# A minibinder against a Treponema 2Fe-2S domain protein

The starting design was a helical minibinder of 87 residues, set against a 2Fe-2S iron-sulfur cluster binding domain-containing protein from Treponema sp. All structures and binding effects here were computed, not measured, and could be mistaken.

Target sequence: MKIQFTLNNKPCLIDSDPSEKLIDVLRRENLSSVKQGCMSTSCGSCYVLLDNKAVASCHIPVGITIGSEIITLEYFSKTDFYSDIMKGFEKAGVSMCGYCNAGKIFLAYEILNILNEPSRDKIKLIAARINDCCVEQNTFINGILYAYSIHFDKEKLRKNGH

Starting design: GRRRRRLSSEELRDYLIEEAEELLKVIFRYMKHYGISPDYYEDVLRRMIRQEAGTDDEDFFDEIMREVRKEARKYIEEEEEERRRRN

Computed backbone of the complex, before any changes:
């Protein structure tokens, strides 16, 4: 089956079995930020954005991605959202071990993009989608709260700077 | 590629029905595993038809889906029967 999607803001067309896992397709496309981990969704190493939602690419059949937008860290690391998230993580002392970075970063993005009123309880619920042995959960939640504050302040400045 | 060649209206319809039914198997397996809304499969198939036919024409979509919805109902009914047997 021919499957077309947008990958890192560029059109991508593959010929694949639609049941093939998205991680395997992305790794063939030389996207090395997408790493195979536990294959259980809990480690975060295979996380990508699929239509602005953080998903574990090891559980996504490529056939459902037709006409979708997929973003990996190769592209996302160049965005203002990434900068704001990394500043928030630095302020909170969130460790970046290199293995689960995609999961932490993309879950933080989903929270910033979706929640109008971020509370620790709401963030904790979403953050629990990954088990991160290199970062304590309250530290991770604090990093997301700092990232939200940084991003929200930038939005205020843009609106006032017209 | 070869998928961009002109097919007769009947050839294109039959091709799209076959591709939709193949993709439907994958969609229902994914939906079952994650408990996704039954309406999700039509959204995915609309994107596939748009890709292959280059149109958003609702009458054309409904023509293809007339057969595909029959197959989708079989998956839904099979799941409901299987669930009842386990309970």
């Amino acid at each position: 089956m021919k499957i077309q999607f947008t990958l890192n803001n560029k059109p991508c067309l593959i010929d694949s079995d639609p049941s093939e896992k998205l991680i395997d397709v992305l790794r063939r496309e030389n996207l090395s930020s997408v790493k195979q981990g536990c294959m259980s969704t809990s480690c975060g190493s295979c996380y990508v954005l699929l239509d602005n939602k953080a998903v574990a690419s090891c559980h996504i059949p490529v056939g459902i991605t037709i006409g979708s937008e997929i973003i990996t860290l190769e592209y996302f690391s160049k965005t203002d959202f990434y900068s704001d998230i990394m500043k928030g993580f630095e302020k909170a002392g969130v460790s970046m071990c290199g293995y689960c970075n995609a999961g932490k970063i993309f879950l933080a993005y989903e929270i910033l993009n979706i929640l109008n009123e971020p509370s620790r309880d709401k963030i904790k619920l979403i953050a629990a989608r990954i088990n991160d042995c290199c970062v304590e959960q309250n530290t991770f939640i604090n990093g997301i709260l700092y990232a939200y504050s940084i991003h929200f302040d930038k939005e205020k400045l843009r609106k006032n700077g017209h | 590629g070869r998928r961009r060649r002109r097919l007769s209206s009947e050839e294109l319809r039959d091709y799209l029905i076959e591709e939709a039914e193949e993709l439907l198997k994958v969609i229902f397996r994914y939906m079952k595993h994650y408990g996704i809304s039954p309406d999700y499969y039509e959204d995915v198939l609309r994107r596939m038809i748009r890709q292959e036919a280059g149109t958003d024409d609702e009458d054309f979509f409904d023509e293809i889906m007339r057969e595909v919805r029959k197959e989708a109902r079989k998956y839904i009914e099979e799941e409901e029967e299987e669930r009842r047997r386990r309970n």

Binder helix 1 lay across a largely nonpolar patch. L23 met target M1 and G63, V26 met target P18, S19 and P61, and Y30 covered target I60, P61 and I64. Binder Y34 packed against and hydrogen-bonded to target H59.

On binder helix 2, R47, M48 and Q51 gathered around target I66. R47 also hydrogen-bonded to the backbone of target I64 and I66, and Q51 to that of target K2 and Q4. Each candidate carried mutations to the parent, the best design at that point.

## Y30H, Y40E and Q51L

Predicted affinity for this candidate was severely compromised. H30 gained a hydrogen bond to the target H59 backbone but left target I64, as did E40, where tyrosine had only grazed it. L51 still touched target I66, but leucine's side chain cannot make glutamine's hydrogen bonds to the target strand. Binder R47 also stopped packing against I66. These losses plausibly outweighed the new bond.

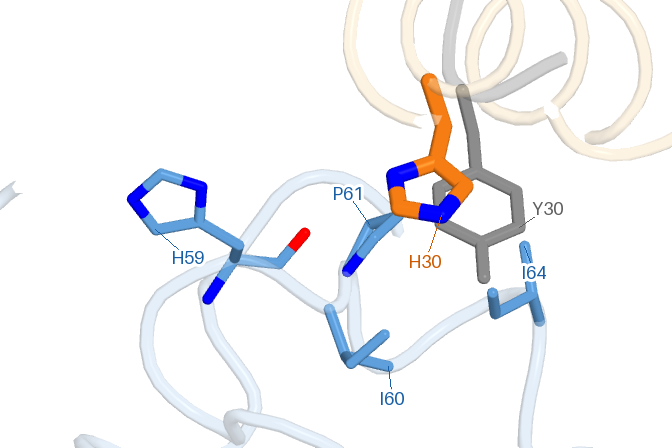
Y30H beside target H59, I60, P61 and I64, with the old side chain gray, the new one orange and target residues blue. Here and below, any dashes link polar atoms that lie close in one sampled model; the text goes by what most predictions agree on, which may be fewer bonds.

## L16M, L23F and K74E

This variant was predicted to perform far worse than the parent, and could not be placed reliably on the target. Only L23 had made steady contact, with target M1 and G63. A rigid aromatic ring may have suited that site poorly, though the other mutations could have contributed.

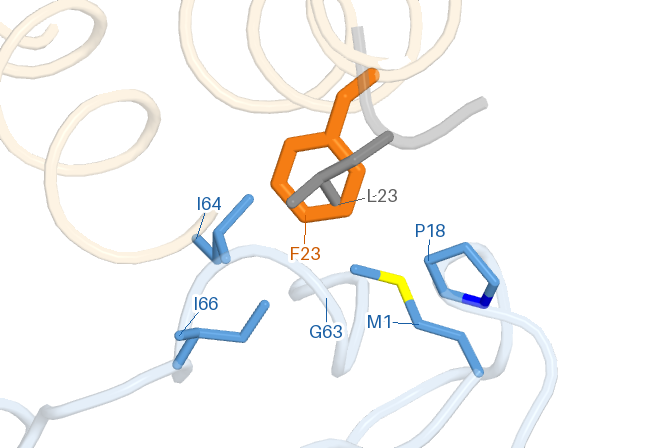
L23F with target M1, P18, G63, I64 and I66.

## R3Q, Y30L and Y34Q

Against the parent, this set likely lost heavily on binding, and its pose was uncertain. R3 had no steady contact, but the tyrosines had covered target H59, I60, P61 and I64. Removing both rings probably stripped too much surface from that end of helix 1.

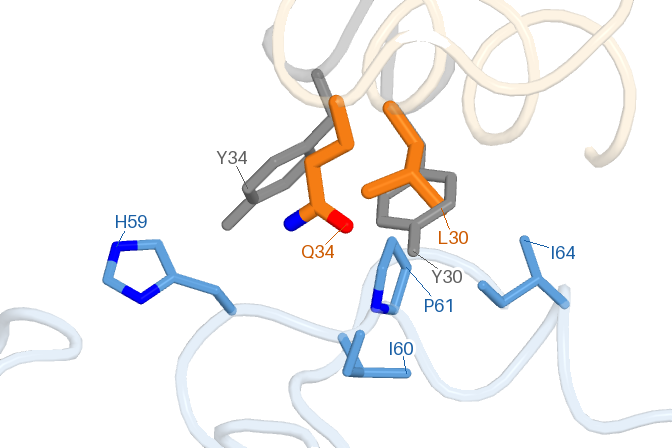
Y30L and Y34Q with target H59, I60, P61 and I64.

## E19L, L23F and R83K

Given these mutations, expected binding was greatly diminished. No dependable pose emerged. E19 had only brushed target M1 and R83 had no stable contact, so the recurring L23F was the natural suspect, though it was not isolated.

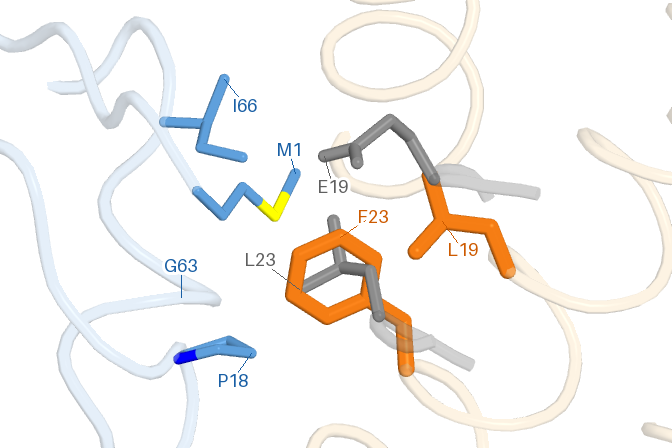
L23F and E19L with target M1, P18, G63 and I66.

## E19K, R29E and R47K

Predicted affinity improved, and this candidate became the parent. K19 packed against target M1, which glutamate had scarcely reached, perhaps using lysine's longer hydrocarbon stem. E29, like the arginine before it, stayed off the target. K47 kept target I66 but gave up the backbone hydrogen bonds and target G67, and binder Y34 stopped packing against target H59. With these losses, the contacts only partly explained the gain.

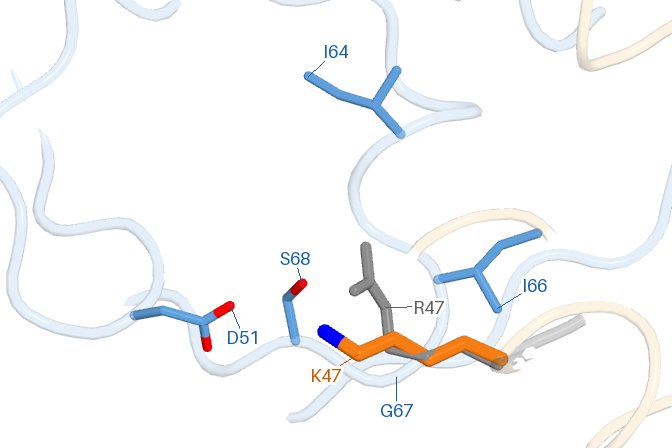
R47K with target D51, I64, I66, G67 and S68.

## L23F, L45V and K74E

This variant was modelled to perform much worse than the new parent. F23 lay against target P18, G63 and I64 instead of M1 and G63. Binder K19 and E22 also lost target M1, although M48 picked it up. Positions 45 and 74 remained outside the interface. The ring may have disturbed how helix 1 sat over M1, consistent with the earlier L23F candidates.

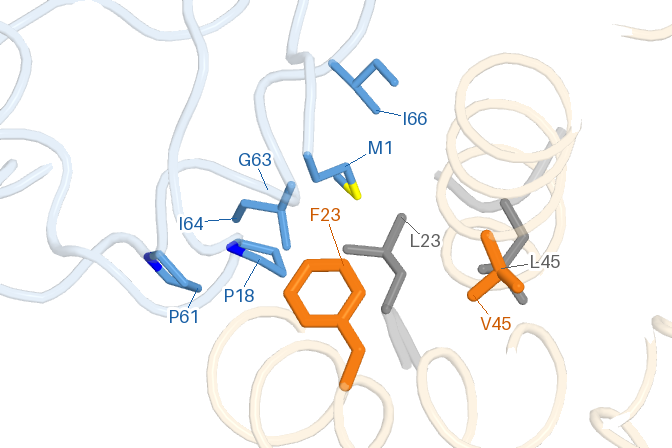
L23F and L45V with target M1, P18, P61, G63, I64 and I66.

## E22D, I27K and K47F

This combination likely lost to the parent on binding by a wide margin, with no trustworthy pose. E22D shortened a side chain that had rested on target M1 and P18. I27K put a charge near hydrophobic target I64, and K47F replaced a flexible chain on target I66 with a ring. Any of these could have been responsible.

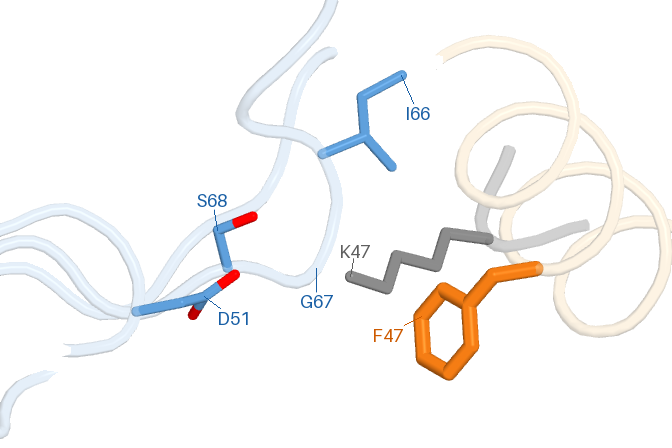
K47F laid onto the parent's pose, with target D51, I66, G67 and S68.

## E22G, M48N and Q51M

With these mutations, binding was expected to fall sharply, and the binder's placement was unresolved. Glycine removed the side chain that had met target M1 and P18, and it tends to destabilize helices. N48 offered a short polar group where methionine had covered target I66. M51 lacked the amide that had bonded to the target strand.

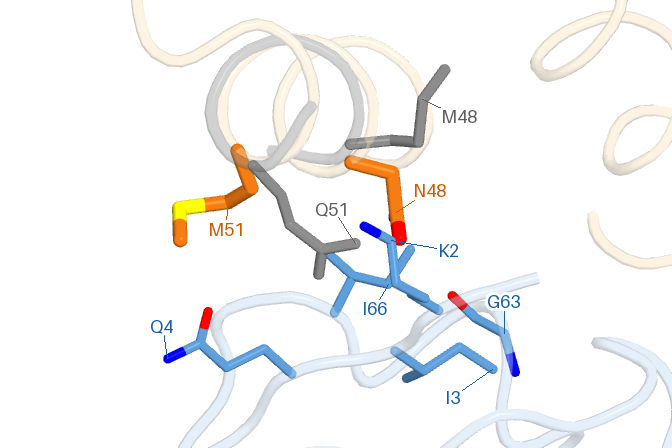
Q51M and M48N laid onto the parent's pose, with target K2, I3, Q4, G63 and I66.

## I27M, M48L and E52D

Computed affinity was badly compromised, despite added contacts. M27 packed on target I64, L48 reached target M1 while keeping I66, and D52 touched M1 and hydrogen-bonded to the target K2 backbone. The contacts did not explain the decline.

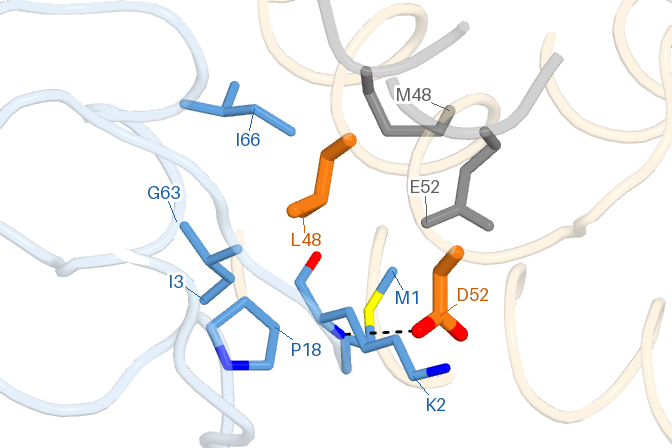
M48L and E52D with target M1, K2, I3, P18, G63 and I66.

## V26M, M48W and Q51E

This variant was predicted to fare far worse than the parent, and its pose shifted. M26 kept valine's partners and W48 added target M1, but E51 lost the strand, perhaps because a carboxylate cannot donate hydrogen bonds as an amide does. Binder Y30 left target P61 and reached L50, while binder Y34 reached target V55. Binder E22 and K47 lost target M1 and I66, respectively. The added bulk may have displaced the helices.

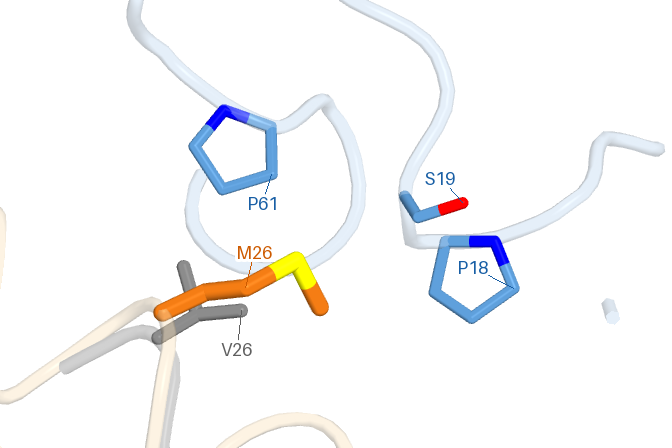
V26M with target P18, S19 and P61, the old binder laid onto the new pose.

## E22Q, Q51G and E52D

Against the parent, these mutations likely cost a great deal of binding. Q22 kept target M1 but lost P18. Neither G51 nor D52 held the target, and binder K47 left target I66. Binder K19 gained a hydrogen bond to the target K2 backbone, which apparently could not make up for the loosening of helix 2.

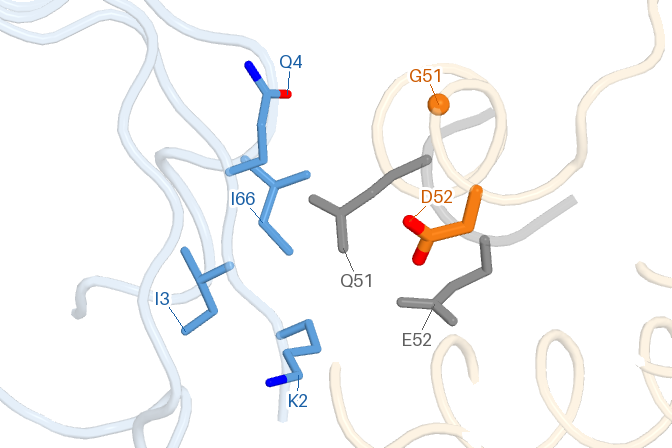
Q51G and E52D with target K2, I3, Q4 and I66.

## K47H, M48V and Q51D

Given this trio, expected binding dropped steeply and no reliable complex formed in the prediction. All three side chains became shorter, which probably uncovered target I66 and put the backbone of target K2 and Q4 out of reach.

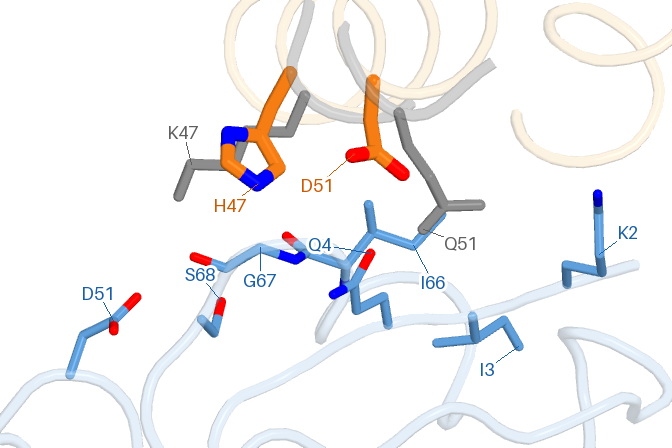
K47H and Q51D laid onto the parent's pose, with target K2, I3, Q4, D51, I66, G67 and S68.

## E22D, L23R and E52M

Predicted affinity was heavily compromised, and the pose was left in doubt. L23R placed a large charged group where leucine had fitted against target M1 and G63, a plausible cause. E22D also shortened a neighbouring contact residue, whereas E52 had only skimmed target K2.

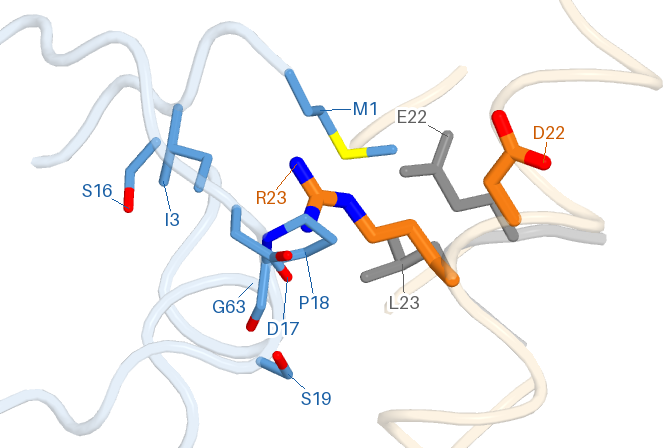
L23R and E22D laid onto the parent's pose, with target M1, I3, S16, D17, P18, S19 and G63.

## L7M, S37D and K47R

This variant was predicted to perform better than the parent and replaced it. The restored R47 hydrogen-bonded to the target I66 backbone and packed against I66 and G67, as suits a long side chain with a hydrogen-donating tip. M7 and D37 sat in loops without steady target contact. Arginine was the visible interface gain, but it was not isolated, and the reverse mutation had also appeared in an improved candidate.

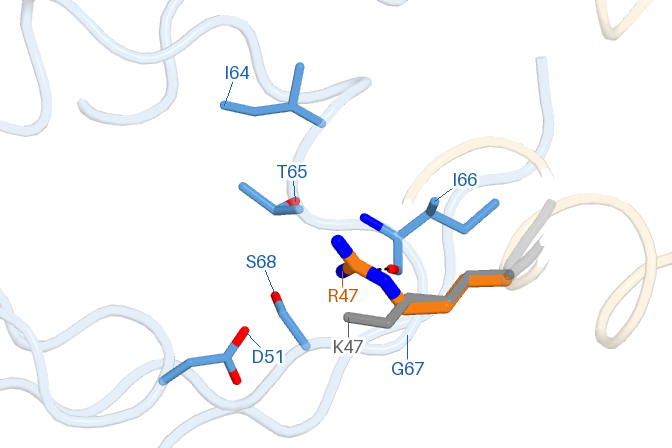
K47R with target D51, I64, T65, I66, G67 and S68.

## V26A, Y30F and V44S

This candidate likely lost badly on binding against the updated parent, and had no convincing pose. V26A shrank the side chain on target P18, S19 and P61. Y30F kept the ring but dropped its hydroxyl, and V44S put a polar group near target G63, I64 and I66. Lost nonpolar packing was a plausible cause.

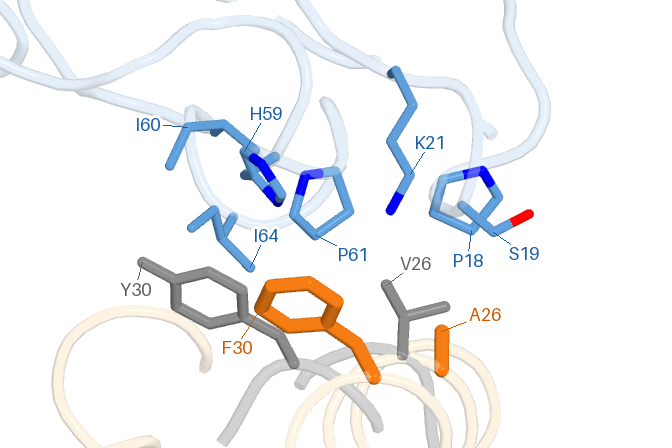
Y30F and V26A laid onto the parent's pose, with target P18, S19, K21, H59, I60, P61 and I64.

## The final design and what the target favors

The best design carried L7M, E19K, R29E and S37D, with arginine back at position 47. It was predicted to bind far better than the start, through a confidently modelled interface.

Final design: GRRRRRMSSEELRDYLIEKAEELLKVIFEYMKHYGIDPDYYEDVLRRMIRQEAGTDDEDFFDEIMREVRKEARKYIEEEEEERRRRN

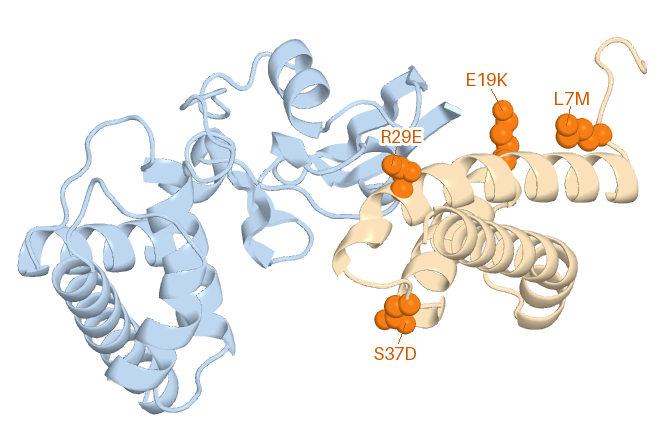
The final complex, with the target pale blue, the binder pale orange and side chains that differ from the start as orange spheres.

On binder helix 1, the predictions favored leucine at 23 against target M1 and G63, valine at 26 against target P18, S19 and P61, and tyrosine at 30 over target I60, P61 and I64. The long side chains of binder K19 and E22 added packing on target M1.

On helix 2, they favored arginine or lysine at 47 and flexible, nonpolar methionine at 48, both on target I66. Glutamine at 51 supplied an amide for the backbone of target K2 and Q4.

The predictions argued against bulk or charge at binder position 23, shortening 22, and replacing V26, Y30, M48 or Q51. Extra contacts alone did not ensure better predicted binding. Because mutations always came in groups, each preference remains an inference.